The binder covers a largely helical surface of a DUF2442 domain-containing protein from Devosiaceae, where exposed leucines, prolines and a tyrosine lie among charged side chains. No binder here has been made or tested; structures and outcomes alike are computed.

Target: MLHVAGLVRPAHRLSSVVPLAGRVVKIVWSDGRESQADLMPLLANHRSYVSLRKDDRLFRSARVSADGGALEWSDGSRVAVSAMLKLPQTYMDAIELRAIMDELRLSVEGLSALLGLSKRVIADYRSGVPIPKPLALAMRYLQERGSI

Starting 78-residue minibinder: SEEAKEEFFQLYRIMFLVFMAKVKEGDISLVEMALYVRHVKQGYEEFLRRNGNDEDDELAKEFKKMLEKMQAILRANQ

Computed backbone of the complex, before any changes:
């Protein structure tokens, strides 16, 4: 059993999916949170997904599996939530940014020196200015290392 | 502004450096490599759009070199 993961992870069960442009989906988790996922990196590296990459109508048939654990398409293709979660999340809000900085004991000044971004820009992101994907990925990398 | 242009570039340089570190550490799958390449490519296209599509700009050329290096690494591992 993913001990506590299932208890903490209503977010790991999908409630709904809406196909967007390209191979992006908007997903709603069982706890009501929304996110978007660009599935192309996942689809591009597996032969079993050739039809999903090339057939827009097929891609738009996406639905959530009965147990909420996968996306399914009309040709029987399936992408498990566990596979989607193996990619680092490119979305990050200011609450999470501040939490990661606290976890790593990084000040605004410290992160500025580490990443070569101005203190002003970092303070803006901490205040709620939308966080760009490069910063989100860098922070997840630093978090994975557990230290600077 | 020139400051905004440099800050945008620095963000993608950070993404490039994280990619290179993860490759060196052996801590990156092909799918994750493709994610990084896709985002840096999108960043390069946006950088050009924001800066008059000036491909002769020195930061634009540096950005393109980073993208090409990442693409070569992805191809070598496929």
């Amino acid at each position: 059993m993913l001990h506590v993961a299932g208890l903490v992870r209503p977010a790991h069960r999908l409630s709904s999916v809406v196909p967007l442009a390209g191979r992006v989906v908007k997903i709603v988790w069982s706890d009501g949170r929304e996110s978007q996922a660009d599935l192309m990196p996942l689809l591009a590296n597996h032969r079993s997904y050739v039809s999903l990459r090339k057939d827009d109508r097929l891609f738009r048939s996406a639905r959530v599996s009965a147990d909420g654990g996968a996306l399914e398409w009309s040709d029987g293709s399936r992408v498990a939530v566990s596979a989607m979660l193996k990619l680092p999340q490119t979305y990050m809000d200011a609450i999470e940014l501040r939490a990661i900085m606290d976890e790593l004991r990084l000040s605004v000044e410290g992160l500025s020196a580490l990443l070569g971004l101005s203190k002003r820009v970092i303070a803006d992101y901490r205040s709620g200015v939308p966080i760009p994907k490069p910063l989100a990925l860098a922070m997840r990398y630093l978090q994975e290392r557990g230290s600077i | 502004s020139e400051e905004a242009k440099e800050e945008f570039f620095q963000l993608y340089r950070i993404m490039f450096l994280v990619f290179m570190a993860k490759v060196k550490e052996g801590d990156i799958s092909l799918v994750e490599m493709a994610l990084y390449v896709r985002h840096v490519k999108q960043g390069y296209e946006e950088f050009l759009r924001r800066n008059g599509n000036d491909e002769d700009d020195e930061l634009a050329k540096e950005f393109k070199k980073m993208l090409e290096k990442m693409q070569a690494i992805l191809r070598a591992n496929q």

The binder's first helix runs along target L115, L117, P134, A138 and Y141. Its second faces target M40, P41, P88 and L137. Each trial mutates the incumbent, the best design so far.

In the first trial, L11->E with I14->V appears in the model to compromise binding badly. On the first helix, binder 11 gains a hydrogen bond to target Y125 but leaves L117 and P132, while the shorter valine also loses L117. A charge in this nonpolar patch is probably costly, though the pair leaves that open.

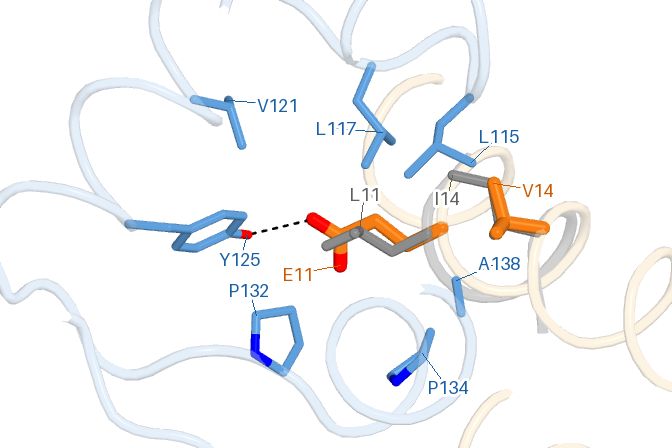
L11->E and I14->V near target L115, L117, Y125 and P134, with old side chains gray, new ones orange and target residues blue. Throughout, dashed lines are the polar contacts of just the one model drawn; the description keeps to bonds found in a majority of the models.

Take next I14->V with Y36->F, which leaves predicted binding about the same. The valine again loses target L117, and F36 on the second helix keeps L137 without a hydroxyl. Since the valine is tolerated here, L11->E is the likelier cause of the earlier drop.

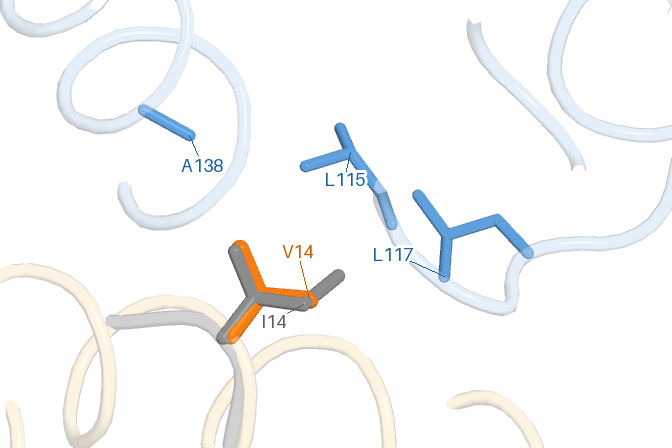
I14->V beside target L115, L117 and A138.

For R38->F with V40->F, predicted affinity goes up. Binder 38, on the second helix, gives up its salt bridge to target D38 and lays a ring against M40 and P41, plausibly a better match for those nonpolar residues. Binder 40 makes no lasting contact before or after, though it could act indirectly. Both mutations carry forward.

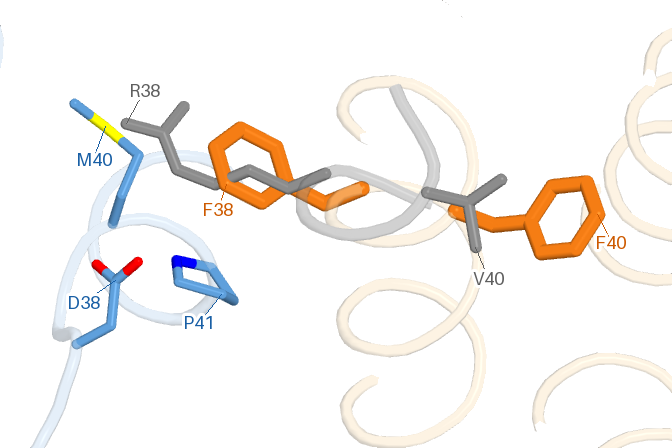
R38->F and V40->F, with target D38, M40 and P41.

If M15->I, V31->L and H39->P are introduced, binding is expected to weaken sharply. Binder 15 loses target K133, binder 31 loses L87, and binder 39 trades D38 and K133 for a glancing touch on P41. Proline may distort the second helix, but the three effects cannot be separated.

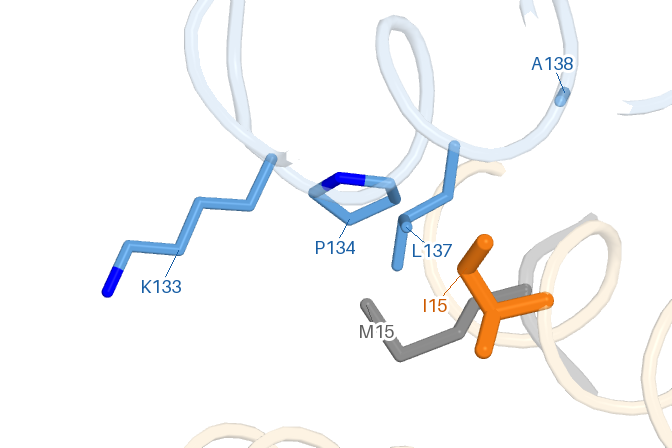
M15->I near target K133, P134, L137 and A138.

The trial of S29->D, Y36->W and H39->L appears to boost computed binding. D29, in the binder's loop, makes a new salt bridge to target K86. W36 keeps L137 and adds P88, while L39 leaves D38 and K133 for P41 and P88. Covering proline rings with nonpolar side chains is a plausible gain, although no one mutation can claim it. All three join the incumbent.

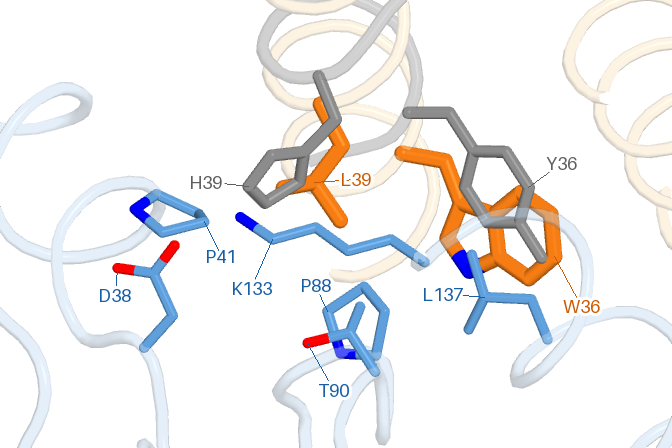
H39->L and Y36->W among target P41, P88, K133 and L137.

Now consider E25->K with D29->N, which hardly changes predicted binding. At the end of the first helix, binder 25 loses its hydrogen bond and packing with target Y141 and puts a positive charge near R145. N29 loses the K86 salt bridge. These polar contacts seem dispensable.

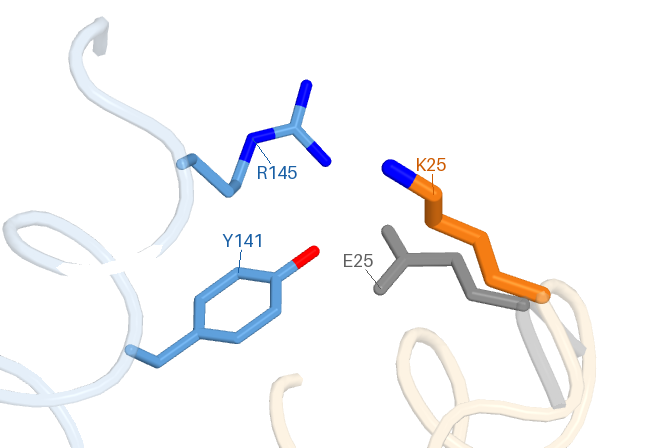
E25->K near target Y141 and R145.

With Y12->M, V18->W and L35->R, predicted affinity falls steeply. M12 retains target P134, and W18 adds L137 to the valine's A138 and Y141. R35 keeps most of the leucine's partners and hydrogen-bonds to the backbone of A83. Yet binder Q10 and I14 both lose L117, suggesting that added bulk shifts the first helix.

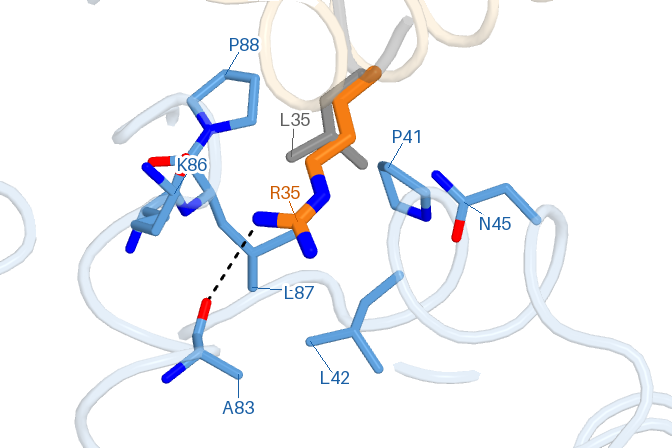
L35->R among target P41, L42, A83, L87 and P88.

If V18->W is paired with V31->Q, binding is again predicted to weaken greatly. W18 reaches target L142, but binder A21 and E25 stop packing against Y141 and K22 loses its salt bridge to E144. Q31 also leaves K86. Tryptophan is common to both trials, so I suspect it is too large for this site.

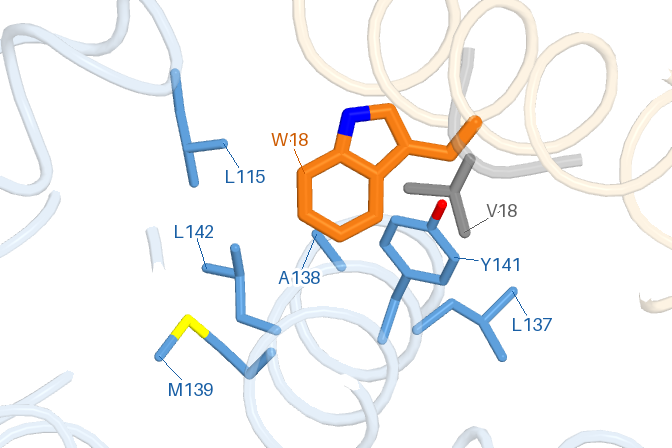
V18->W beside target A138, Y141 and L142.

E7->S with I14->L appears neutral in the model. Early in the first helix, the serine drops a salt bridge to target R120. The leucine keeps L115 and exchanges L117 for A138, so binder 14 seems to accept several aliphatic shapes.

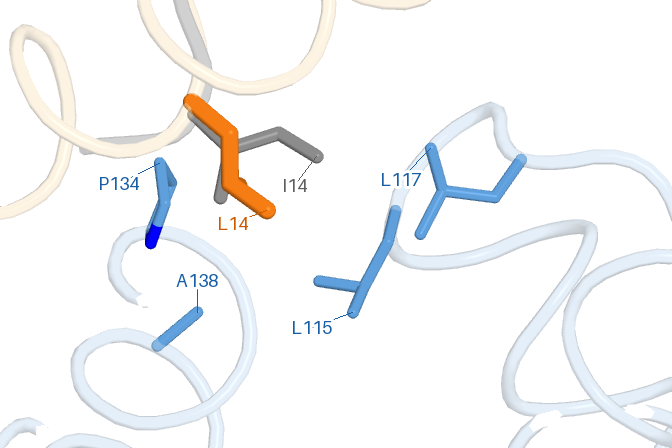
I14->L near target L115, L117 and A138.

Then comes A34->K with L35->A, which helps predicted binding. On the second helix, K34 rests against target N45, which alanine only grazed. A35 keeps P88 but gives up P41, L42, K86 and L87, and the binder's D29 salt bridge goes too. The contacts do not readily explain the gain; perhaps a smaller residue lets the helix settle. Both mutations are kept.

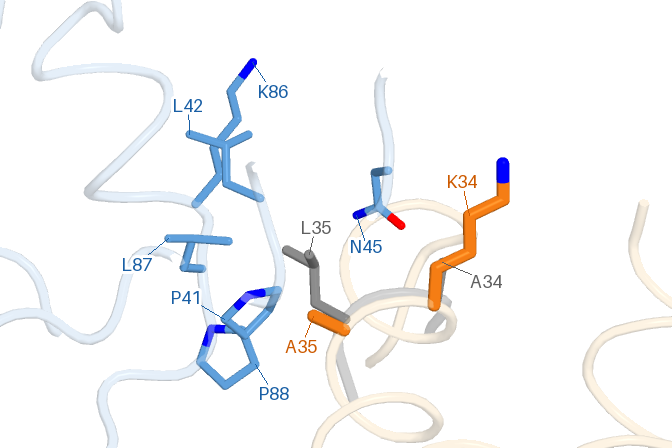
L35->A and A34->K near target P41, N45, L87 and P88.

For F38->S with Q42->E, predicted affinity goes down. The serine abandons target M40, P41 and A44, all covered by the incumbent's ring. Further along the second helix, binder 42 goes from marginal contact to a salt bridge with target K133, but sits near the like-charged D38. Lost nonpolar packing is the likelier explanation.

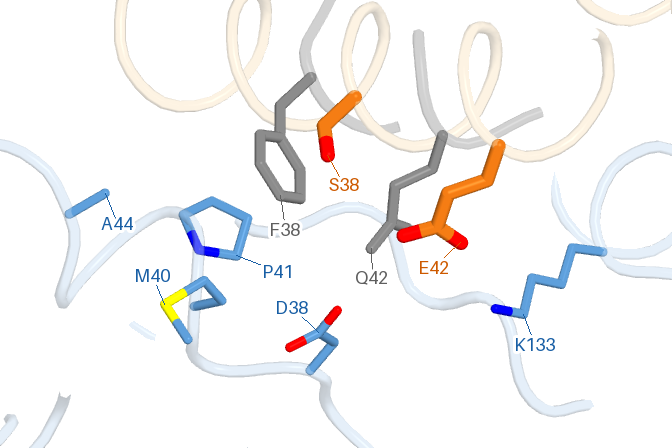
F38->S and Q42->E with target D38, M40, P41, A44 and K133.

If E7->Q and Q10->L are introduced, binding should stay about the same. Binder 7 lies against target V121 either way. L10 keeps L117 and replaces a hydrogen bond to the L115 backbone with packing on G116, apparently an even trade.

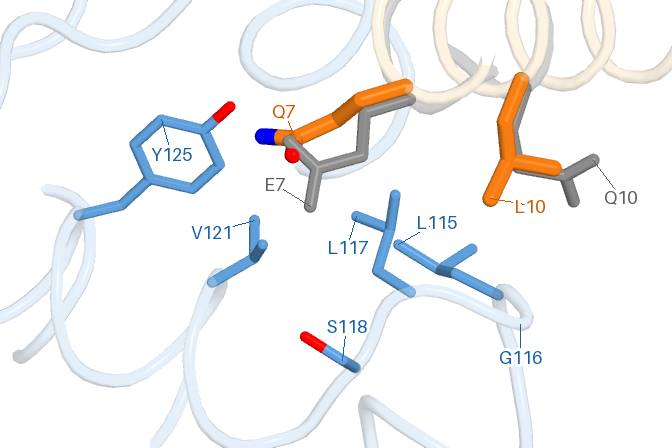
Q10->L and E7->Q near target L115, G116, L117 and V121.

K34->Q with F38->R appears to compromise modelled binding. Q34 hydrogen-bonds to target N45, where the lysine packed. R38 restores the salt bridge to target D38 but loses A44, and binder L39 slips off P41. This again suggests that a ring serves binder 38 better than a charge, though Q34 may contribute.

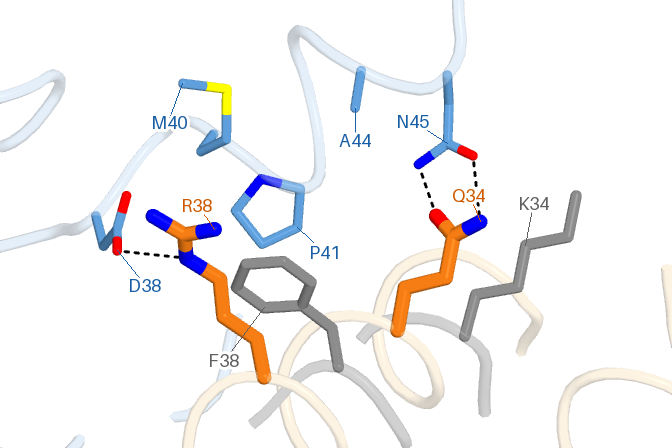
F38->R and K34->Q near target D38, P41, A44 and N45.

Turn to L11->F with L39->A, which hurts predicted binding. F11 retains the leucine's partners and adds target Y125 and L135, whereas A39 loses both P41 and P88. Uncovering those prolines may outweigh the added contacts, or the ring may itself fit poorly.

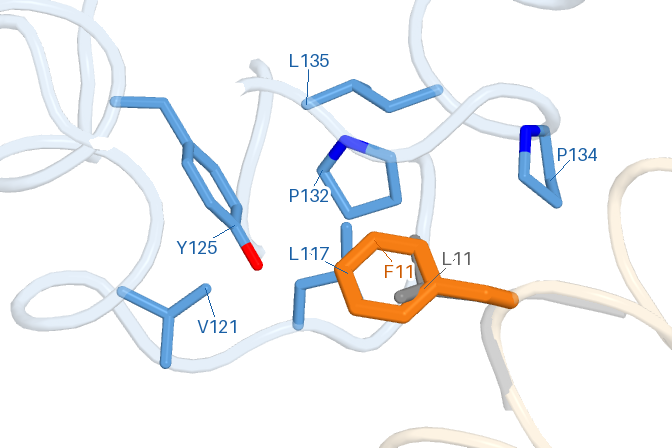
L11->F among target L117, Y125, P132, P134 and L135.

With K22->E and A35->S, predicted affinity stays level. On the first helix, binder 22 still lies against target Y141 and switches its salt bridge from E144 to R145. With opposite charges side by side on the target, either sign can find a partner. S35 stays small and keeps P88.

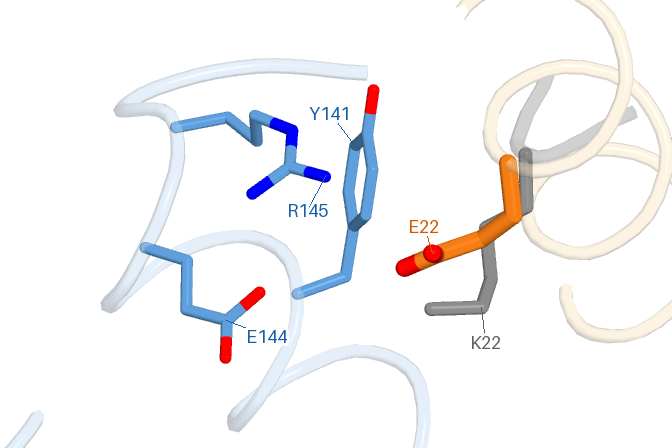
K22->E beside target Y141, E144 and R145.

If A35->F, W36->Y and Q42->K are introduced, binding is expected to weaken severely. F35 adds target P41, T90 and L137, but Y36 loses P88 and K42 finds no stable partner. Binder L39 loses both prolines and M15 loses L137, so the new ring may be displacing its neighbours.

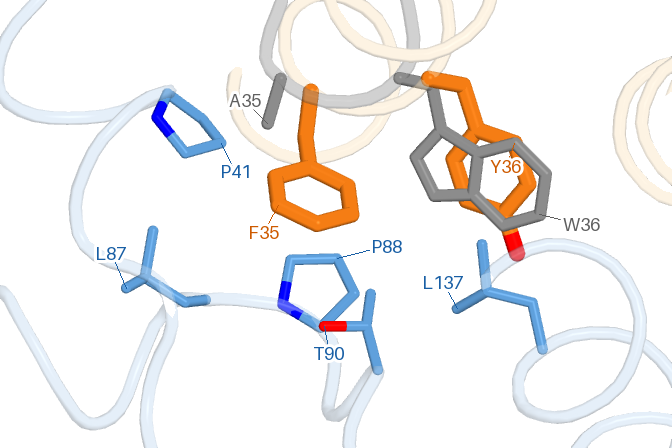
A35->F and W36->Y among target P41, P88, T90 and L137.

The combination of I14->L, K22->N and E32->L appears neutral in the prediction. L14 again trades target L117 for A138, and N22 keeps Y141 without the E144 salt bridge. On the second helix, L32 settles against P88, which glutamate only brushed, with no net benefit.

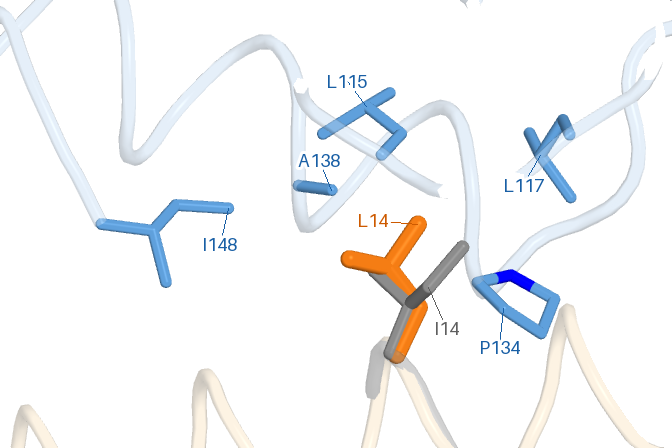
I14->L with target L115, L117 and A138.

Consider Y12->V, E25->R and F38->Q, which together hurt predicted binding. V12 loses target P134, and R25 gives up Y141 and faces R145 with a like charge. Q38 keeps P41 and A44 but loses M40. Lysine was tolerated at binder 25 earlier, which points tentatively to the two lost aromatic rings.

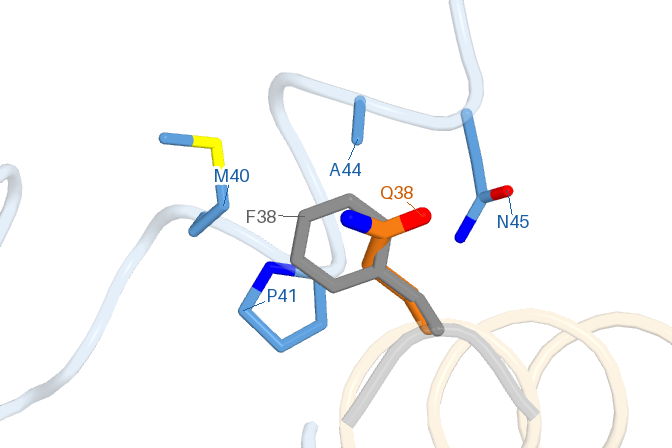
F38->Q near target M40, P41 and A44.

For R13->K with Q42->E, predicted affinity is essentially flat. Binder 13, on the first helix, has no persistent target contact in either form. E42 again pairs with target K133 while lying near D38. Its tolerance here implicates F38->S in the earlier loss.

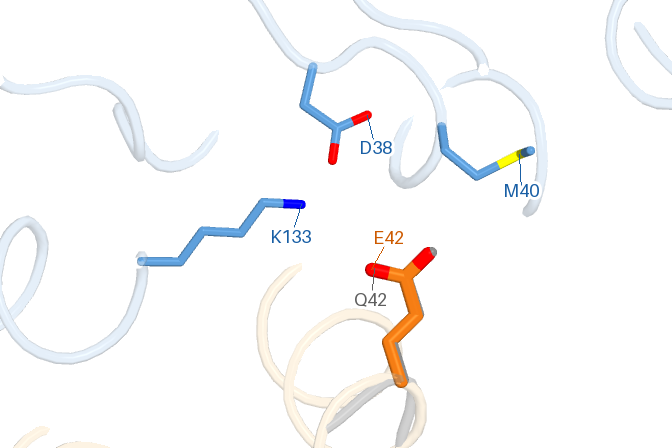
Q42->E near target D38, M40 and K133.

The best design is therefore the incumbent from the tenth trial, carrying S29->D, A34->K, L35->A, Y36->W, R38->F, H39->L and V40->F. It is predicted to bind far better than the start, with a confidently modelled interface.

Final sequence: SEEAKEEFFQLYRIMFLVFMAKVKEGDIDLVEMKAWVFLFKQGYEEFLRRNGNDEDDELAKEFKKMLEKMQAILRANQ

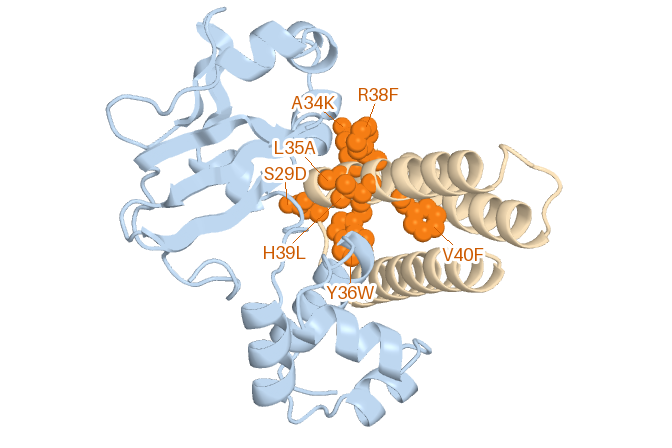
The final complex, with the target pale blue, the binder pale orange and side chains that differ from the start as orange spheres.

For this target, the predictions favor nonpolar coverage with well-matched sizes. On the binder's first helix, that means leucine at 11 against target L117, P132 and P134, an aliphatic residue at 14 by L115, and a compact valine at 18 against A138 and Y141. Methionine at 15 and tyrosine at 12 complete the cover of P134. On the second helix, they favor phenylalanine at 38 over target M40, P41 and A44, with tryptophan at 36 and leucine at 39 around P88. A small residue at 35 does well alongside lysine at 34, although most of these preferences come from combined mutations.

The predictions argue against charge at binder 11, tryptophan at 18, arginine or phenylalanine at 35, polar replacements at 38, and proline or alanine at 39. Polar contacts from binder 7, 10, 22, 25, 29 and 42 look negotiable, and extra contacts seem to be of little use when they cost neighbouring residues their packing.